Replacements in a minibinder against an archaeal isochorismatase family protein

The target, an isochorismatase family protein from a Candidatus Woesearchaeota archaeon: MINTNDLGIAIVDMQESFLKKIPEEEVKRLVKKQRRVLEVAAQKDIPVLVFEYDIGERTINEISENVKAVPRNTSLQKIYANGFEPEEIRGEVKPKDWFLEQKVKRILFSGVYATDCVADTGLGARNAGFDILFSRALVNQNEVPFGGFETYFSFLGFQIISYKQLIRY

The starting binder, 84 residues long: MPELEKISENKYRAKGILTREEVLEVVEEWAKHEGLKVLETHIEKDGEIVPFSVMVVVKNGRLKIYARIKDEVKKVTPEEILTL

Modelled complex:
């Protein structure tokens, strides 16, 4: 199991309109894995920030239920792909400030779409001074024809980690 | 168009030092085709020769470009390459 002392989790755009464009079985698998990681977050007191694209939809219930069990959690609305840009956030709390207040130095990004909002928000967080972690099991994207997922995220400076290391066992 | 060596599945290297205009030529050519390609090269910046890499991504006709100078990564437009 990885060290969690300075770890935070970002859940990105787990909203119905985006998930409908992904095959149902892939959505179910992603949700199952996210719920398990959120159970660990509740057990280990890992802070969780939920990003929601400002489209009039909330995070799906299956995820928001598990987020509510996490002692340190919040949600933010973003109007563009990069949720770390100051002008893109609606509300009083900025994601950089929130994560710093939680003593977070490393952020695990999870959600959809891997090469869109997840990547853009993750790059924004990296440029804000955080180390960014990524697991293939915790993201999805309709049509990923690259064959170069690792090239993509490595170029951005994301550290690839094993899902098993997060959930232990 | 500068001469490129393919060094892995998605990655190409230019020999020597490229100008920003030469980098832009590569980017504009790669922007015409679906896929992901990385250029590894060097440019002159503030009197120093520095590593410079560009990742060009085209998915469903949408272009994204990322530039890495040393350890700093930015999402850029083609025009912004000329001023990095």
């Amino acid at each position: 199991m990885i060290n969690t002392n300075d770890l935070g989790i970002a859940i990105v755009d787990m909203q119905e309109s985006f998930l409908k464009k992904i095959p149902e079985e892939e959505v179910k698998r992603l949700v199952k894995k996210q719920r398990r990681v959120l159970e660990v977050a509740a057990q280990k007191d890992i802070p969780v920030l939920v990003f929601e694209y400002d489209i009039g939809e909330r995070t799906i219930n299956e995820i928001s239920e598990n987020v509510k069990a996490v002692p340190r959690n919040t949600s933010l609305q973003k109007i563009y792909a990069n949720g770390f840009e100051p002008e893109e956030i609606r509300g009083e709390v900025k994601p950089k400030d929130w994560f710093l207040e939680q003593k977070v130095k490393r952020i695990l990004f999870s959600g959809v779409y891997a090469t869109d909002c997840v990547a853009d928000t993750g790059l924004g967080a990296r440029n804000a001074g955080f180390d960014i972690l990524f697991s293939r099991a915790l993201v999805n994207q309709n049509e990923v024809p690259f064959g170069g997922f690792e090239t993509y995220f490595s170029f951005l400076g994301f550290q690839i980690i094993s899902y098993k290391q997060l959930i232990r066992y | 168009m500068p001469e490129l060596e393919k060094i892995s599945e998605n990655k190409y290297r230019a020999k020597g030092i490229l100008t920003r205009e030469e980098v832009l030529e590569v980017v504009e050519e790669w922007a015409k085709h679906e896929g992901l390609k990385v250029l590894e090269t060097h440019i002159e910046k503030d009197g120093e020769i520095v590593p410079f890499s560009v990742m060009v991504v085209v998915k469903n006709g949408r272009l994204k470009i990322y530039a890495r100078i040393k350890d700093e990564v930015k999402k850029v437009t083609p025009e912004e390459i000329l001023t990095l």

The binder lays its strands across a hydrophobic patch formed by the target's helical residues Leu123, Tyr152, Phe155 and Leu156. Around it sit the target's charged Asp116, Asp120, Arg126 and Glu143. All structures and binding effects here are inferred by computation, not observed. Each trial makes replacements in the best binder so far, called the template, and is compared with it.

1. Q: Val73, on strand 6, rests against target Leu123 and Leu156, with a backbone hydrogen bond to Asn127. Would Val73Tyr be expected to lose grip? A: Yes, its predicted grip loosens. Tyrosine reaches target Arg126 and Gly157, but the Asn127 bond disappears, as do hydrogen bonds from binder Arg68 to target Ser154 and binder Asp71 to target Arg126. The large ring may displace its neighbours.

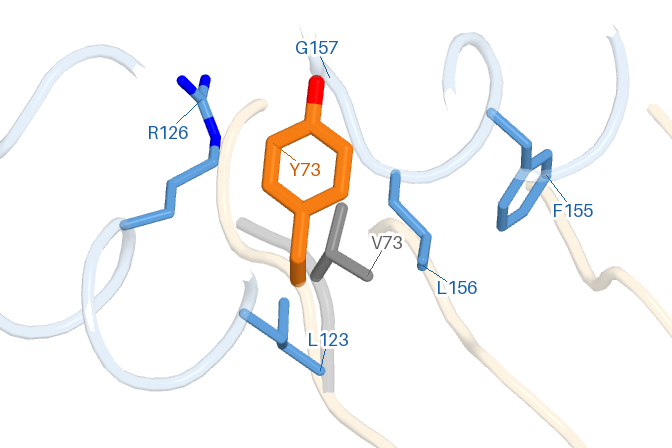
Val73Tyr beside target Leu123, Arg126 and Leu156, with the old side chain gray, the new one orange and target residues blue. Here and below, any dashes link polar atoms that lie close in one sampled model; the text goes by what most predictions agree on, which may be fewer bonds.

2. Q: Loop residue Asn10 only grazes target Gly148 and Thr151. What does Asn10Tyr do to binding? A: It strengthens predicted binding, and this variant becomes the template. Tyrosine lies against target Gly147, Gly148 and Thr151 and hydrogen-bonds to the glycines' backbone. Glycines leave the main chain exposed, which probably suits a flat ring with a hydroxyl.

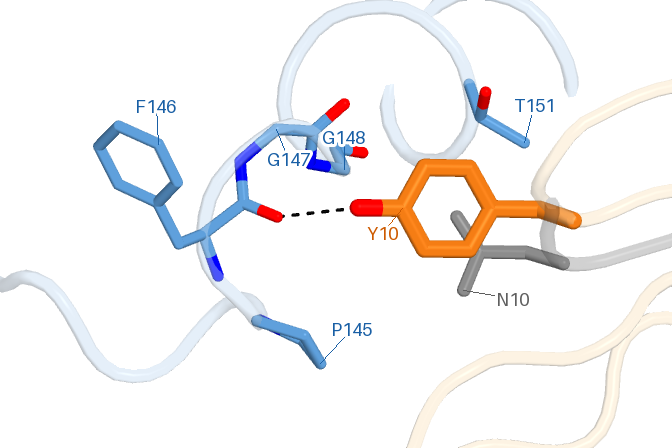
Asn10Tyr beside target Gly147, Gly148 and Thr151.

3. Q: Tyr10 holds that glycine loop, while Arg68, on strand 5, touches target Phe155 and bonds to its backbone. What would you expect from Tyr10Gly + Arg68Lys? A: Weaker binding is predicted. Lysine keeps the Phe155 contacts and avoids the like charge of target Arg126, while glycine makes no lasting contact. Losing the ring is the likelier cause, though neither replacement is tested alone.

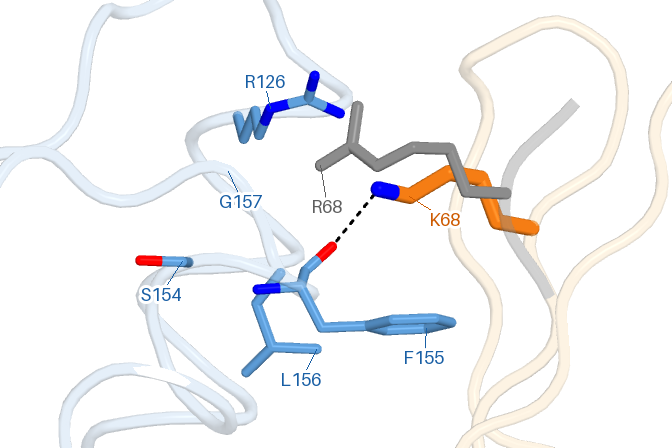
Arg68Lys beside target Arg126, Ser154 and Phe155.

4. Q: Loop residue Glu9 has no stable target partner, and Val73 touches target Leu123 and Leu156. Would Glu9Asp + Val73Ala loosen the grip? A: Yes, the predicted grip loosens greatly, and no reliable bound arrangement emerges. Alanine may be too small to cover the leucines, but the aspartate could also contribute.

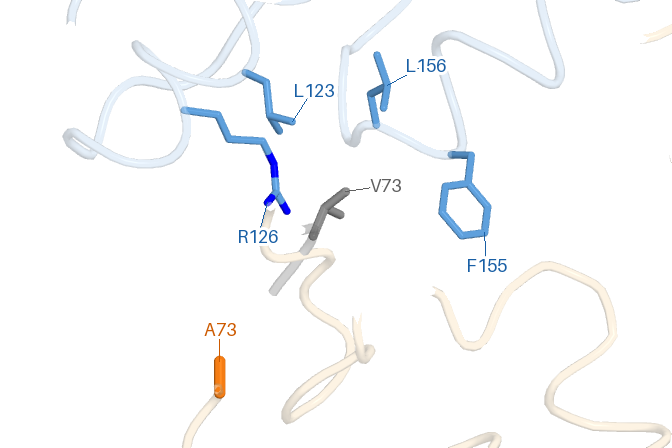
Val73Ala, overlaid on the template's pose, near target Leu123 and Leu156.

5. Q: Met55, on strand 4, nestles against target Tyr152 and Phe155. What does Met55Pro do? A: It sharply weakens predicted binding, leaving the binder's placement uncertain. Proline lacks both methionine's reach and a backbone NH, so it probably disturbs the strand as well as the packing.

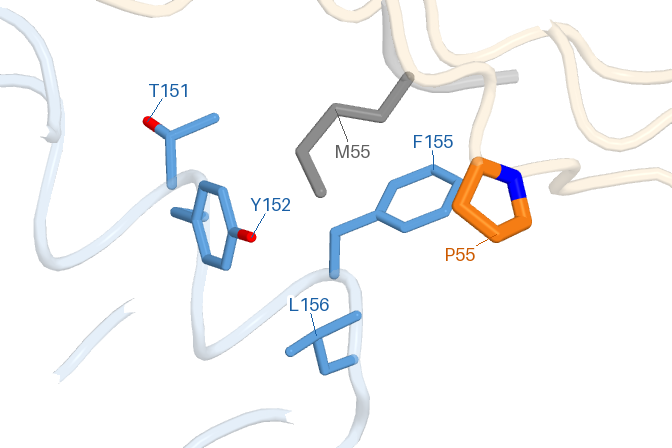
Met55Pro, overlaid on the template's pose, near target Tyr152 and Phe155.

6. Q: Val38, on strand 3, touches target Phe155. How would you expect Val38Ile to affect binding? A: Hardly at all, by prediction, so the template stays. Isoleucine meets the same ring, and binder Arg62 gains a salt bridge to target Asp116. A similar branched side chain seems to do the same job.

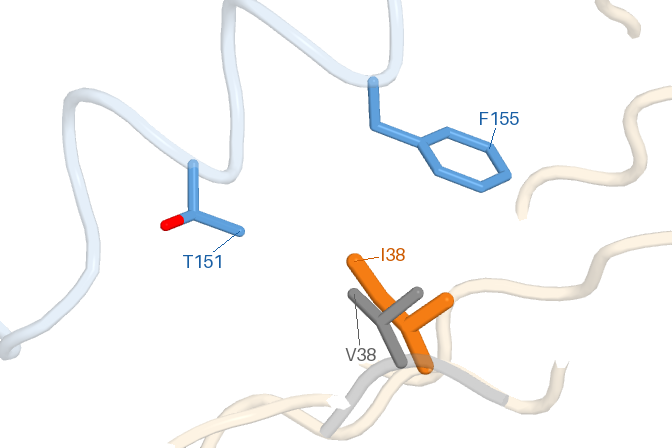
Val38Ile beside target Thr151 and Phe155.

7. Q: Val73 covers the target's leucines, and its strand neighbour Lys75 pairs with target Asp120. Would Val73Ile + Lys75Arg lose grip? A: No, the modelled grip stays about the same, and the template is kept. Isoleucine adds contact with target Arg126, while arginine only brushes Asp120. Binder Tyr66 gains a hydrogen bond to Asp120, and binder Asp71 loses its salt bridge to Arg126. Gains and losses may cancel.

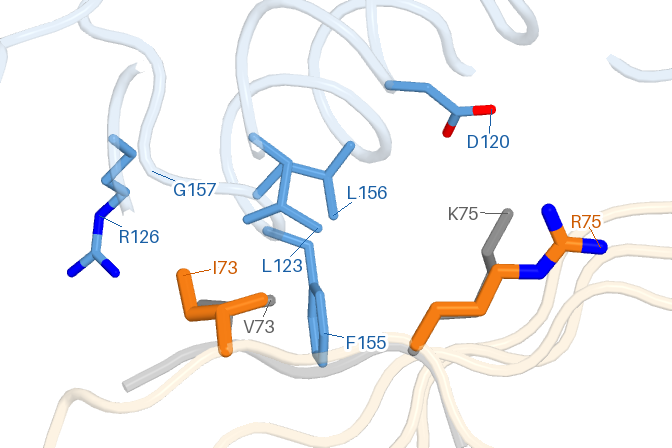
Val73Ile + Lys75Arg beside target Asp120, Leu123, Arg126 and Leu156.

8. Q: Val38 sits against target Phe155. What does Val38Met do to binding? A: It weakens computed binding. Methionine keeps Phe155 and reaches target Thr151, but binder Leu36 loses contact with target Thr151 and Tyr152. Unlike compact isoleucine, the longer chain seems to crowd its neighbour.

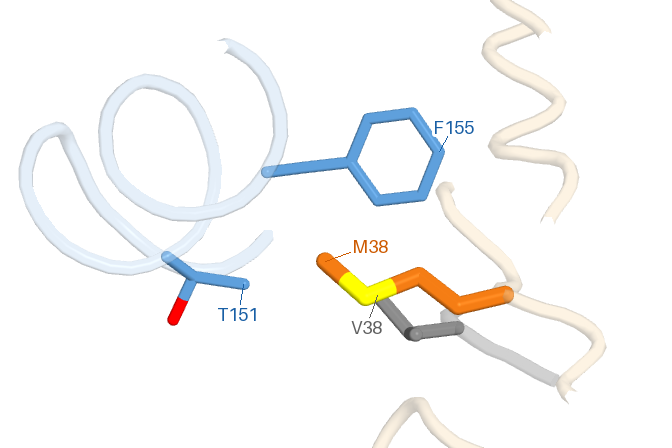
Val38Met beside target Thr151 and Phe155.

9. Q: Tyr66, on strand 5, contacts target Leu123, Tyr152, Phe155 and Leu156 and hydrogen-bonds to Tyr152. What would you expect Tyr66Phe to do, if anything? A: Probably nothing: predicted binding is similar, and tyrosine stays. Phenylalanine keeps the packing without the hydrogen bond, suggesting that the ring matters more than the hydroxyl.

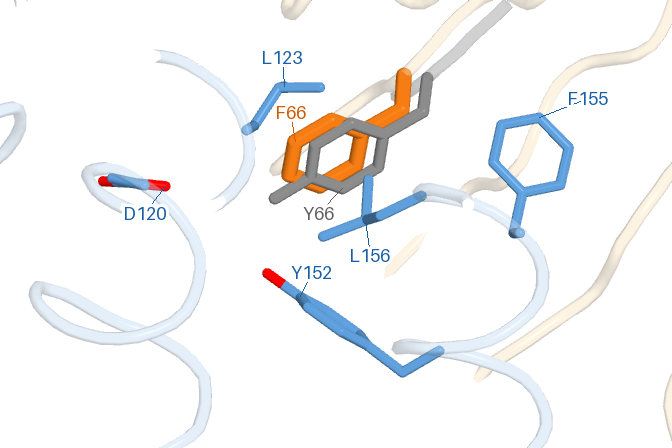
Tyr66Phe among target Leu123, Tyr152, Phe155 and Leu156.

10. Q: Lys64, on strand 5, bonds to the backbone of target Thr115 and forms a salt bridge with Asp116. Would Lys64Ala lose grip? A: No, the predicted grip is about the same, and the template is unchanged. Alanine gives up these contacts, but binder Arg62 now pairs with Asp116, which may compensate.

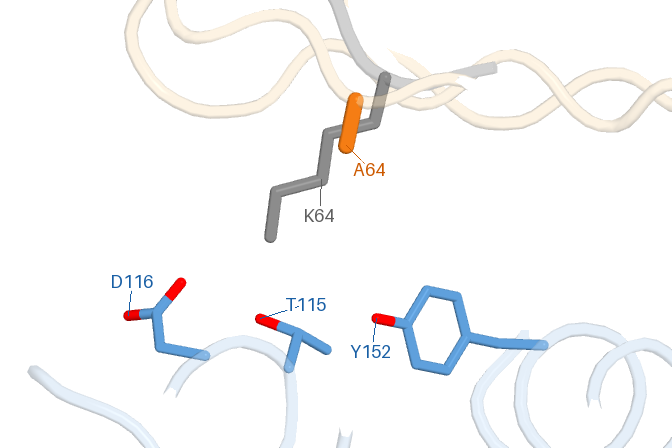
Lys64Ala near target Thr115 and Asp116.

11. Q: Val73 rests on target Leu123 and Leu156. What does Val73Ile do alone? A: Nothing notable; predicted binding holds steady, and valine stays. Isoleucine keeps both leucines and adds target Arg126, while binder Lys59 gains a salt bridge to target Asp116. The site apparently has room for an extra methyl group without rewarding it.

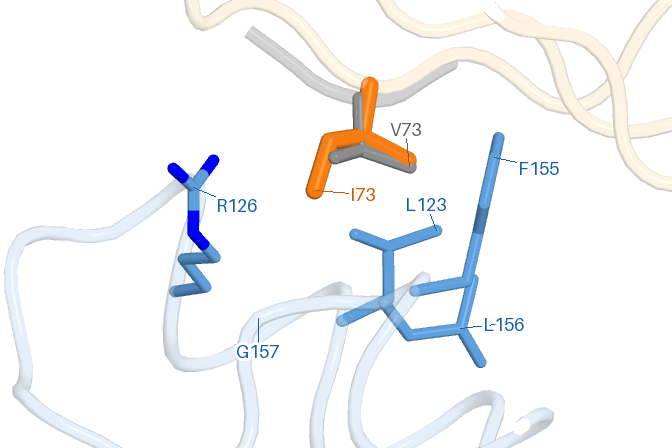
Val73Ile beside target Leu123, Arg126 and Leu156.

12. Q: Lys64 engages target Thr115 and Asp116. What would you expect of Lys64Gly? A: Binding is predicted to weaken. Glycine loses the same contacts as alanine, so that loss alone cannot explain the result. Glycine may make the strand too flexible, and no substitute salt bridge appears this time.

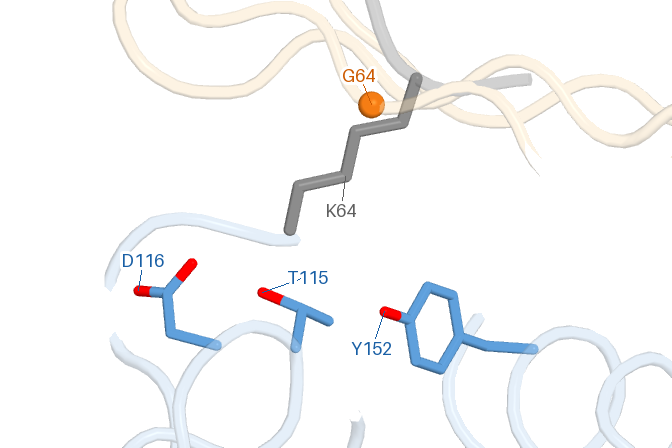
Lys64Gly near target Thr115 and Asp116.

13. Q: Arg68 lies against target Phe155 and bonds to its backbone, close to the target's positive Arg126. Would Arg68Phe lose grip? A: Yes, its computed grip is far looser, with no dependable model of the complex. Phenylalanine removes the like charge but, unlike arginine or lysine, has no side-chain hydrogen bond donor, which may matter more.

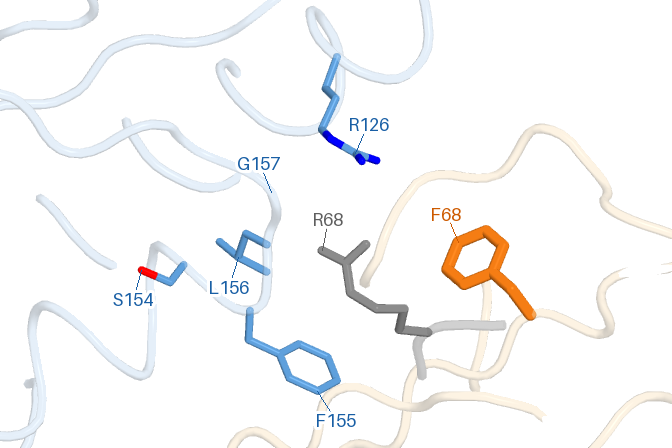
Arg68Phe, overlaid on the template's pose, near target Arg126 and Phe155.

14. Q: Leu36, on strand 3, touches target Thr151 and Tyr152, and Tyr66 spans the hydrophobic patch. What does Leu36Asp + Tyr66Met do? A: It greatly weakens predicted binding. Aspartate touches target Phe146 instead, methionine keeps only target Phe155 and Leu156, and binder Tyr10 no longer packs against target Gly148. A charge at a hydrophobic surface and a missing ring could both hurt, and their shares cannot be separated.

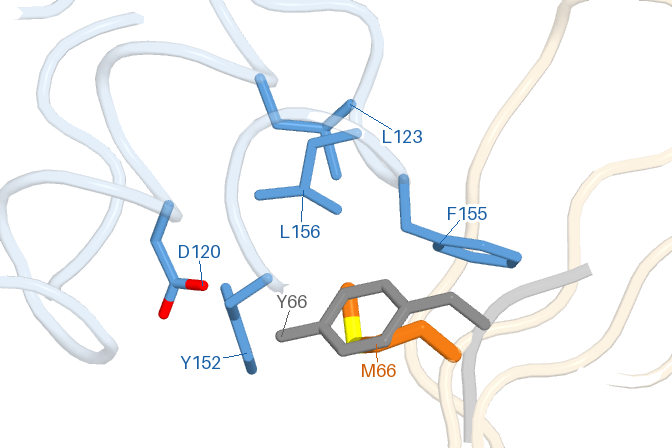
Tyr66Met among target Leu123, Tyr152, Phe155 and Leu156.

15. Q: Loop residues Ile17 and Lys70 make no persistent contact with the target. What would you expect from Ile17Lys + Lys70Arg? A: Stronger binding is predicted, and this variant becomes the template. Neither new side chain settles on the target, so contacts do not explain the gain, and neither replacement can be credited alone.

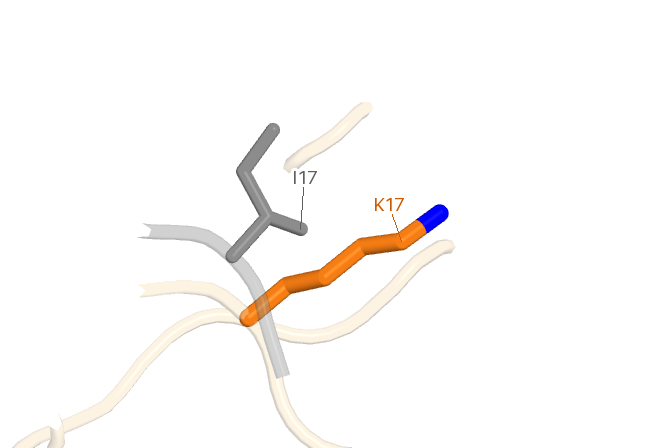
Ile17Lys, with no target residue close enough to be drawn.

The best design is that of trial 15, carrying Asn10Tyr + Ile17Lys + Lys70Arg. It is predicted to bind far better than the start, with a confidently modelled interface.

Its sequence: MPELEKISEYKYRAKGKLTREEVLEVVEEWAKHEGLKVLETHIEKDGEIVPFSVMVVVKNGRLKIYARIRDEVKKVTPEEILTL

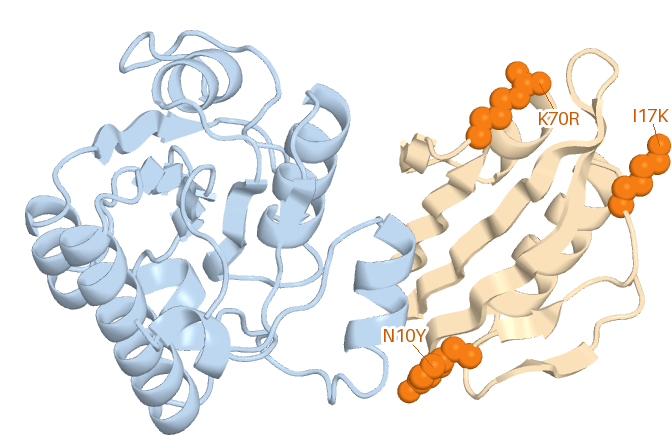
The final complex, with the target pale blue, the binder pale orange and side chains that differ from the start as orange spheres.

The predictions favor a binder that covers the target's hydrophobic patch with Leu36, Val38, Met55, Tyr66 and Val73. Binder position 66 accepts tyrosine or phenylalanine, while 38 and 73 suit valine or isoleucine. At the edges, they favor tyrosine at 10 against the target's glycine loop and arginine at 68, bonded to the backbone of target Phe155. A positive partner for target Asp116 also seems useful, whether binder Lys64 or Arg62. Binder Lys17 and Arg70 are favored as a pair, for reasons unknown.

They argue against methionine at 38, tyrosine at 73, phenylalanine at 68, and strand-weakening residues such as proline at 55 or glycine at 64. Glycine at 10, alanine at 73, aspartate at 36 and methionine at 66 are also suspect, though each appears only alongside another replacement.